Binder variants against a helical face of restriction endonuclease subunit S

A phenylalanine on a long helix marked the middle of the chosen site on the target, restriction endonuclease subunit S from Cyanobacteriota. Around it lay other aromatic and small side chains, bordered by arginines. None of the binders described here was made or tested, and all structures and binding effects are predictions.

Target sequence: MPITPEIQALVNRLNQELNQTEQEATEGLNIVRPLLSRFPENDRLNQFFAYFSSVLFFVEASQTRRIQNIVESISDADVTEAEIQEPGEDLSTLLGRVLEVKIEVRLIITRWEK

Starting binder, 85 residues: SREFERLLARVYPAARRANERTYRYVKRKLEEAGKKDDVKLLDGFYSFVKDAIDMLFGSTGITPEELESFVEKLAELLAEILKLA

Predicted structure:
């Protein structure tokens, strides 16, 4: 069975949200890194640096392995609709987590924008 | 099968342990400093890193080059988290 339109839409949406999250976390690092160079002992700046770095690590893991492995597991022509259920739920769960992360990153960036 | 599969079977628990030990160490130092709000933030970092480890090392088809790259990035990230102590 080929990938269903529902699954393809999830993958497309997930890639879009991960790309946006990556861009925003990178923006956060670009703001924090020069400030941290000037104030290396500032607890809040170190916290934000670690936070945005953790987000980028999560995004890379999601893009490189999780999505690709799920798509590959359900791309076999002999895969049944029942066998697609758990991978589809896994993609939906990941999307929910990515959306939560994106919102939190944006709130931090907006609050610290000058 | 390959020595690489055996390596993955060792690296995955080692990565989980490194994240756990980093978390416990930094948490203890923050608690000793009375920084309870910082401990809550650390819980979030622990969760993100743990999820990423499970996604990367719990998957199939990882190449030796991908494994090396992710191990290096994990080590750098844990070193950054250690600076919070």
């Amino acid at each position: 069975m080929p990938i269903t339109p529902e699954i393809q839409a999830l993958v497309n949406r997930l890639n879009q949200e991960l790309n946006q999250t990556e861009q925003e976390a990178t923006e956060g690092l670009n703001i924090v890194r020069p400030l941290l160079s000037r104030f290396p002992e500032n607890d809040r700046l170190n916290q934000f640096f670690a936070y945005f770095s953790s987000v980028l690590f999560f995004v890379e893991a999601s893009q490189t392995r999780r999505i690709q492995n799920i798509v590959e597991s359900i791309s076999d022509a002999d895969v049944t609709e029942a066998e697609i259920q758990e991978p589809g739920e896994d993609l939906s769960t990941l999307l929910g987590r990515v959306l939560e992360v994106k919102i939190e990153v944006r709130l931090i960036i907006t609050r610290w924008e000058k | 099968s390959r020595e690489f599969e055996r390596l993955l079977a060792r690296v995955y628990p080692a990565a989980r342990r490194a994240n756990e030990r980093t978390y416990r160490y930094v948490k203890r130092k923050l608690e000793e400093a009375g920084k309870k709000d910082d401990v809550k933030l650390l819980d979030g970092f622990y969760s993100f890193v743990k999820d990423a480890i499970d996604m990367l090392f719990g998957s199939t088809g990882i190449t030796p080059e991908e494994l090396e790259s992710f191990v290096e990035k994990l080590a750098e990230l844990l070193a950054e988290i250690l600076k919070l102590a």

The binder presented its second and third helices to this face. Its Ala52, Leu56, Lys73, Leu74 and Leu77 surrounded that phenylalanine, target Phe57, while its Phe48 lay against target Tyr51, Val55 and Val101. Each design was built from and compared with the best so far, called the template.

With L56R, G61H and I81E, the modelled complex seemed more loosely bound. No reliable pose emerged. Binder Leu56 had rested on target Phe57, Ala61 and Arg65, so arginine there may have put like charges together, although the other swaps could also have contributed.

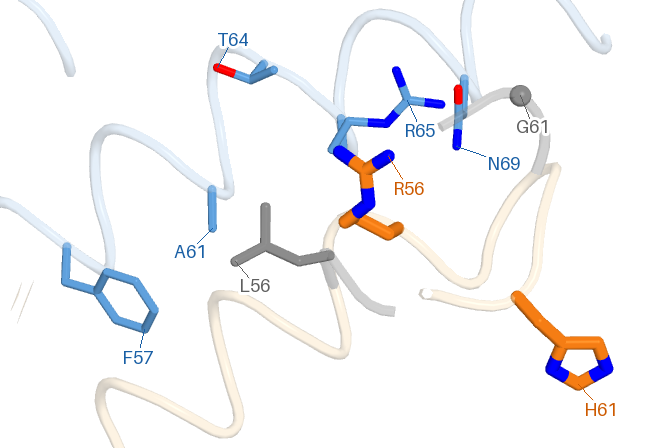
L56R and G61H are laid onto the template's pose, with old side chains gray, new ones orange, and target Phe57, Ala61, Arg65 and Asn69 blue. The close-ups each come from a single predicted structure, whose polar contacts are dashed; the text goes by what most predictions agree on, which may be fewer bonds.

The F45W, L77G and E80Q swaps reduced predicted affinity. The binder's placement was again uncertain. Its Leu77 had covered target Ser53, Ser54 and Phe57, and glycine would remove that packing and tend to loosen the helix. Tryptophan may also have crowded target Ala50 and Tyr51.

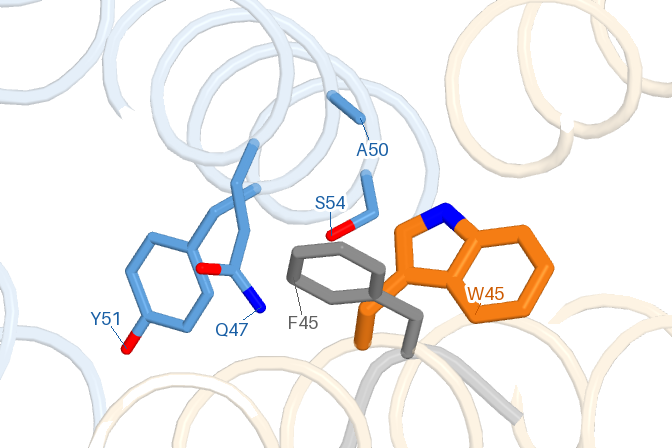
F45W is shown with target Gln47, Ala50, Tyr51 and Ser54.

The computed effect of E80A and I81S on binding was strongly positive, and this design became the template. Binder Glu80 had lain against target Phe49, whereas Ala80 only grazed target Ala50, and Ser81 made no lasting contact. Nearby, binder Leu41 gained target Phe48, and binder Phe45 shifted from target Tyr51 to Ser54. Removing a charge beside an aromatic ring may have helped the helices settle, but the swaps were not tried separately.

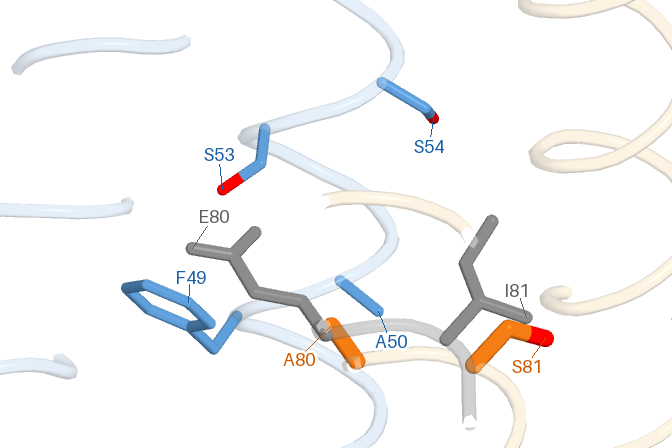
E80A and I81S are shown with target Phe49, Ala50, Ser53 and Ser54.

The binder bearing K35Y, M55V and G61W was predicted to stick far worse than the template. Its Tyr35 could not keep the lysine's salt bridge to target Asp43, and its Val55 lost the methionine's contacts with target Phe58 and Ser62. New packing of binder Trp61 on target Arg65 and Asn69 apparently did not compensate.

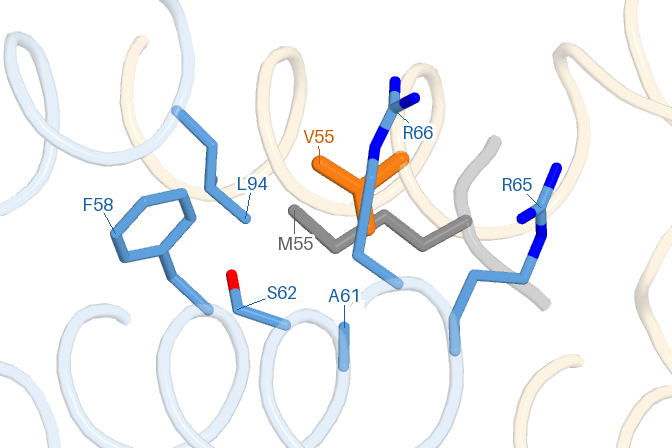
M55V is shown with target Phe58, Ala61, Ser62, Arg65 and Arg66.

When the F48E and K83N variant was compared with the template, its predicted binding was much worse. It could not be placed with confidence. Binder Phe48 had occupied a largely nonpolar patch including target Tyr51, Val55, Phe58 and Val101, where burying a carboxylate would probably be costly. Binder Lys83 had touched only target Asn46.

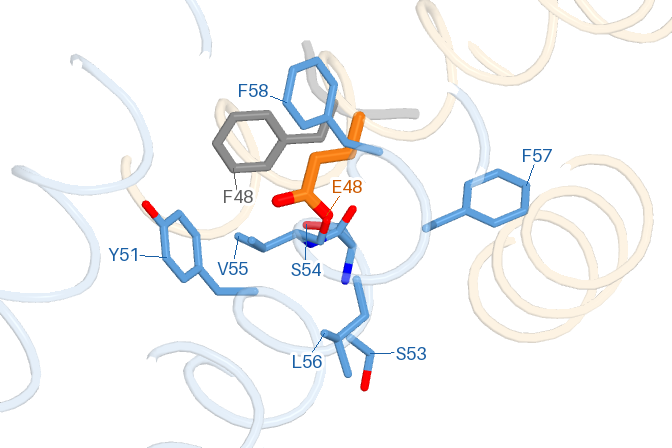
F48E is laid onto the template's pose beside target Tyr51, Ser54, Val55 and Phe58.

With F48L and T60P, the modelled complex seemed more tightly bound, and both swaps were kept. Binder Leu48 retained the nonpolar patch and gave up only target Arg97, suggesting that a ring was unnecessary. In the binder's loop, Pro60 made a backbone hydrogen bond to target Asn69 in place of the threonine's bond to target Arg65. Proline may also have stiffened the turn.

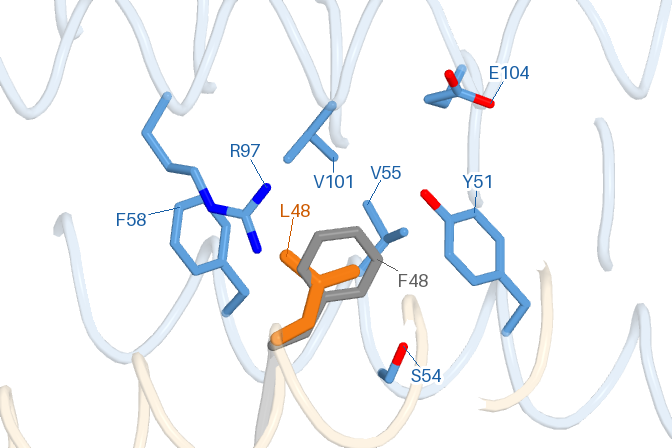
F48L is shown with target Tyr51, Val55, Phe58, Arg97 and Val101.

The predicted effect of D38A, F45M and L56F on binding was positive, giving a new template. Binder Met45 reached target Tyr51 as well as Ala50 and Ser54, and binder Val49 came to rest on target Phe57. Against this, binder Ala38 lacked the aspartate's salt bridge to target Arg44, and binder Phe56 packed only on target Arg65. A better fit along the middle of the helix may have outweighed those losses.

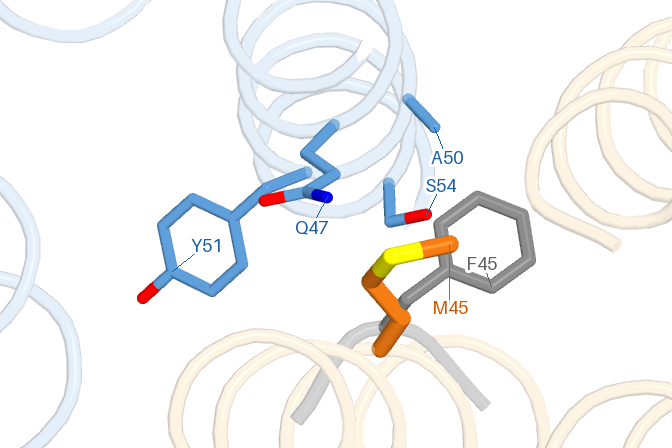
F45M is shown with target Gln47, Ala50, Tyr51 and Ser54.

The binder bearing F56Y, P60S and A80M was expected to stick about as well as the template, which was retained. Its Tyr56 met target Arg65 as the phenylalanine had, and its Ser60 backbone hydrogen bonded to that arginine. Its Met80 added target Ser53 to Phe49 and Ala50, so that position apparently had room for a longer uncharged side chain.

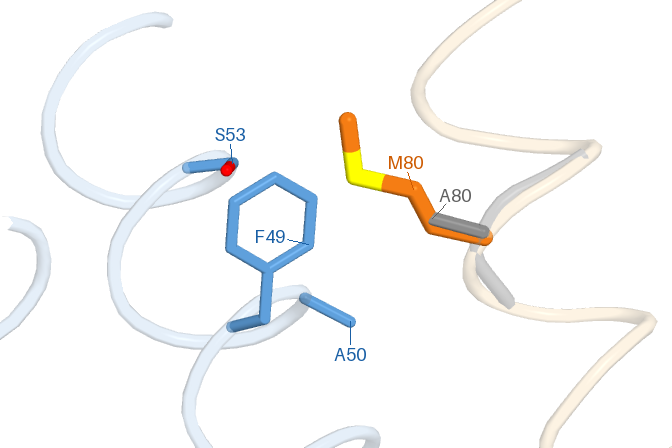
A80M is shown with target Phe49, Ala50 and Ser53.

Set against the template, the S47G and D51E variant was judged equivalent in predicted binding and was not adopted. Glycine removed the serine's hydrogen bond to target Arg97. Binder Glu51 kept the salt bridge to that arginine and also packed against it, perhaps balancing the loss.

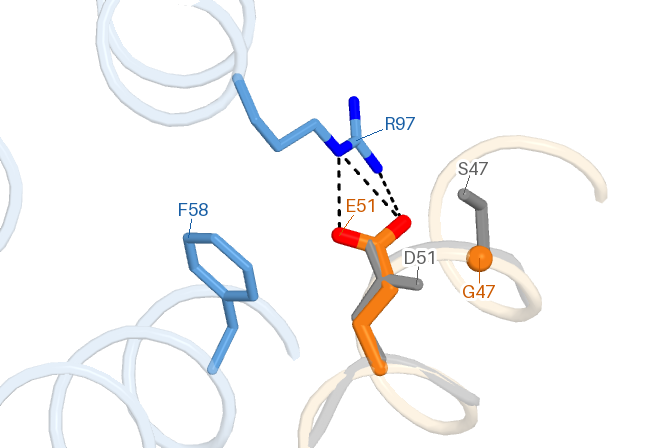
D51E and S47G are shown with target Phe58 and Arg97.

With D37E, V49I and D51E, the modelled complex seemed about as tightly bound, and the template stood. Each swap added one carbon while preserving the chemistry. Binder Glu37 still only brushed target Arg44, binder Ile49 added target Ser54, and binder Glu51 held target Arg97, although binder Ser47 lost its hydrogen bond there.

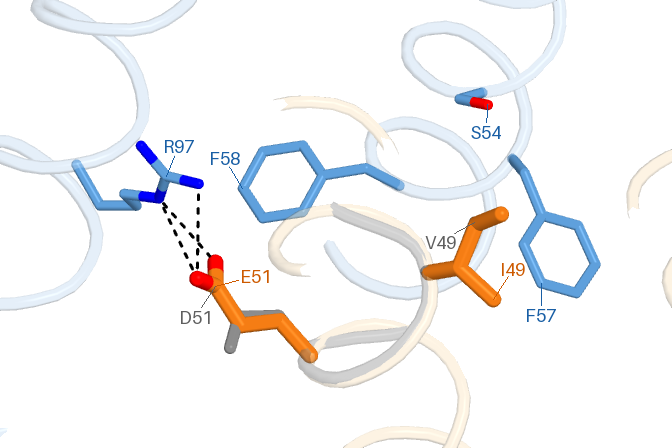
D51E and V49I are shown with target Ser54, Phe57, Phe58 and Arg97.

The L48V and L74K swaps lowered predicted affinity. The binder's shorter Val48 no longer reached target Tyr51 or Val55, and its Lys74 scarcely met target Phe57, on which the leucine had packed. Both swaps thinned the nonpolar centre of the interface, and either could have been responsible.

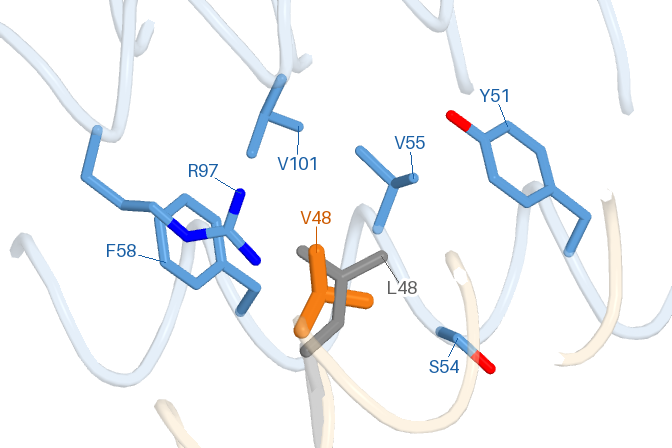
L48V is shown with target Tyr51, Ser54, Val55, Phe58 and Val101.

The computed effect of L77V and K83F on binding was neutral, and neither was kept. Binder Val77 still covered target Ser53, Ser54 and Phe57, while binder Phe83 lay on target Asn46 as the lysine had. Here the shortening from leucine to valine preserved the contacts, which probably explained the tolerance.

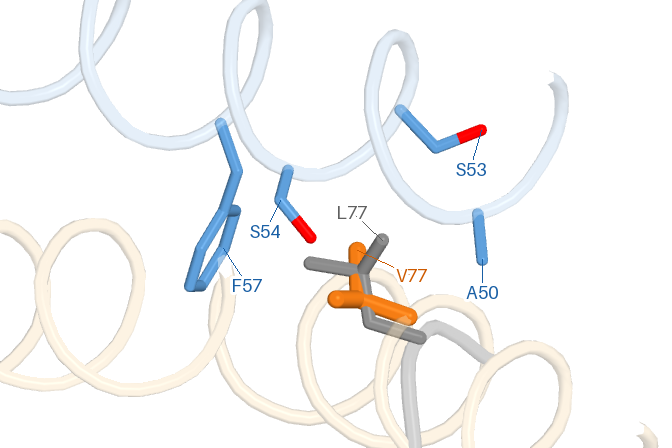
L77V is shown with target Ala50, Ser53, Ser54 and Phe57.

The binder bearing M45L and M55Y was predicted to hold on about as well as the template, and did not replace it. Its Leu45 lost target Ser54, while its Tyr55 kept the methionine's partners and added target Leu94. A small loss and a small gain may have cancelled.

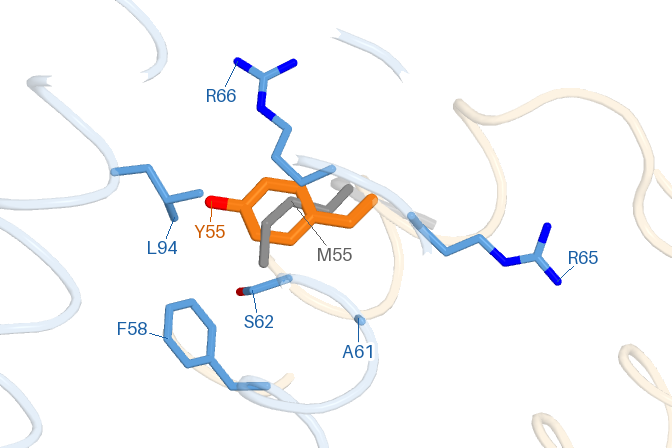
M55Y is shown with target Phe58, Ala61, Ser62, Arg66 and Leu94.

The S47G, D51E and P60E variant was judged level with the template in predicted binding and was set aside. Around target Arg97, a hydrogen bond was again traded for packing. Binder Glu60 only skimmed target Arg65 and Asn69 and formed no salt bridge, suggesting that this loop position was permissive.

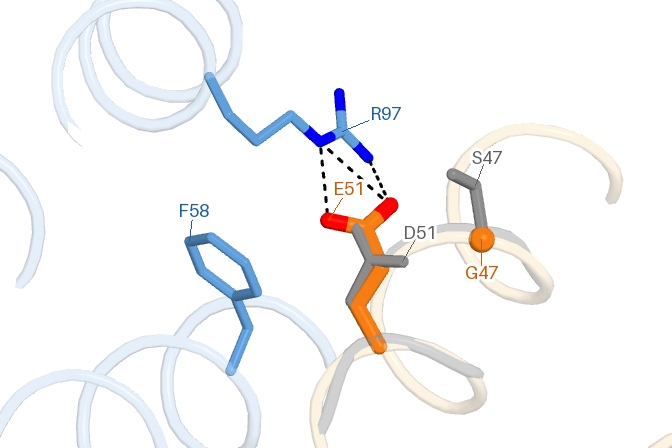
D51E and S47G are drawn beside target Phe58 and Arg97.

With L41W, S47W and E66W, the modelled complex seemed more loosely bound. Binder Trp41 kept target Gln47, Phe48 and Tyr51 and added Ile108. However, binder Trp47 lost the hydrogen bond to target Arg97, and binder Trp66 replaced a salt bridge to target Arg65 with simple packing. The added bulk apparently did not repay those polar losses.

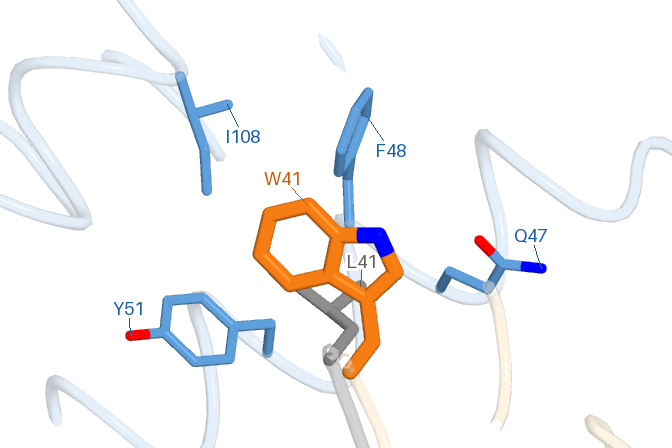
L41W is shown with target Gln47, Phe48, Tyr51 and Ile108.

The A52F and F56D swaps sharply reduced predicted affinity. No dependable pose was found, so the cause remained uncertain. Binder Ala52 had sat directly against target Phe57, probably leaving little room for another ring. Aspartate also removed the aromatic surface that had met target Arg65.

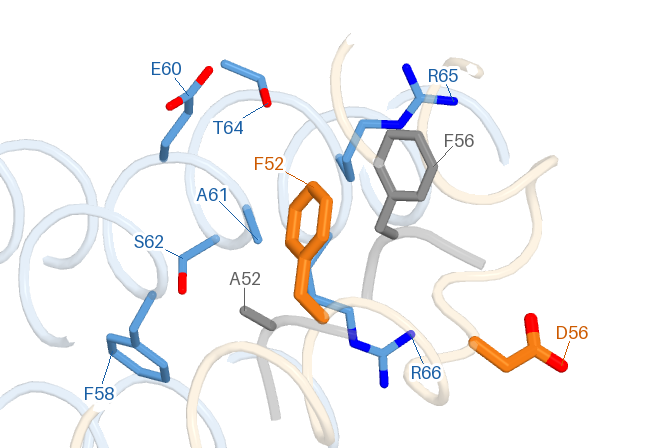
A52F and F56D are laid onto the template's pose beside target Phe58, Glu60, Ala61 and Arg65.

The predicted effect of V49I, M55E and E66W on binding was negative. Binder Glu55 formed a salt bridge with target Arg66 but lost target Phe58 and Ser62, and binder Trp66 again gave up the bridge to target Arg65. Binder Ile49 stayed on target Phe57 and had been tolerated earlier, making the other swaps the likelier causes.

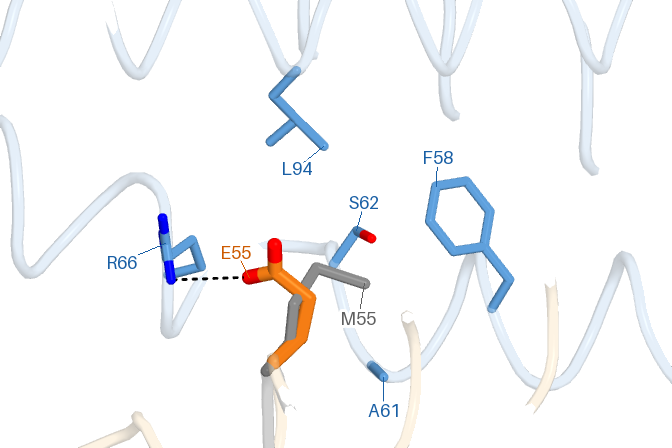
M55E is shown with target Phe58, Ala61, Ser62 and Arg66.

The best design overall carried D38A, F45M, F48L, L56F, T60P, E80A and I81S. It was predicted to bind far better than the starting binder, with a confidently modelled interface.

Final sequence: SREFERLLARVYPAARRANERTYRYVKRKLEEAGKKDAVKLLDGMYSLVKDAIDMFFGSPGITPEELESFVEKLAELLAASLKLA

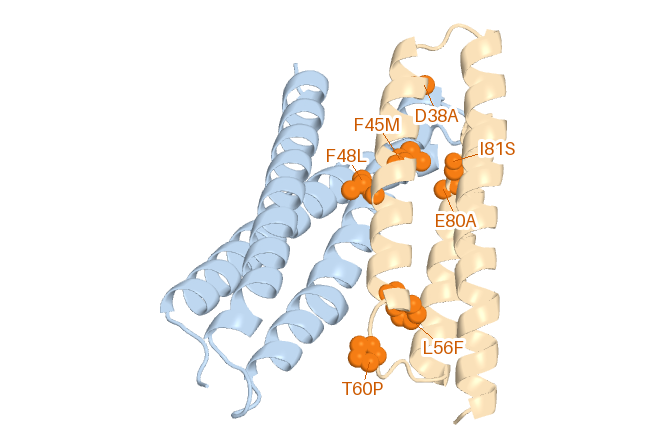
The whole final complex is shown with the target pale blue, the binder pale orange, and side chains that differ from the start as orange spheres.

The predictions favored a binder with a nonpolar centre and charged partners at its rim, although grouped swaps made each assignment an inference. On the binder, leucine suited position 48 against target Tyr51, Val55, Phe58 and Val101, with methionine or leucine at 45 and methionine or tyrosine at 55. Target Phe57 was well served by the binder's small Ala52 and aliphatic residues at 49, 74 and 77. An uncharged binder residue at 80 was favored together with serine at 81. At the rim, the best design kept salt bridges from binder Lys35, Asp51, Glu66 and Lys73 to target Asp43, Arg97, Arg65 and Glu60, respectively.

The predictions disfavored designs that put charge at binder positions 48, 55, 56 or 74, shortened 48 or 55 to valine, placed glycine at 77, enlarged Ala52 or Gly61, or traded the salt bridges at 35 and 66 for aromatic bulk.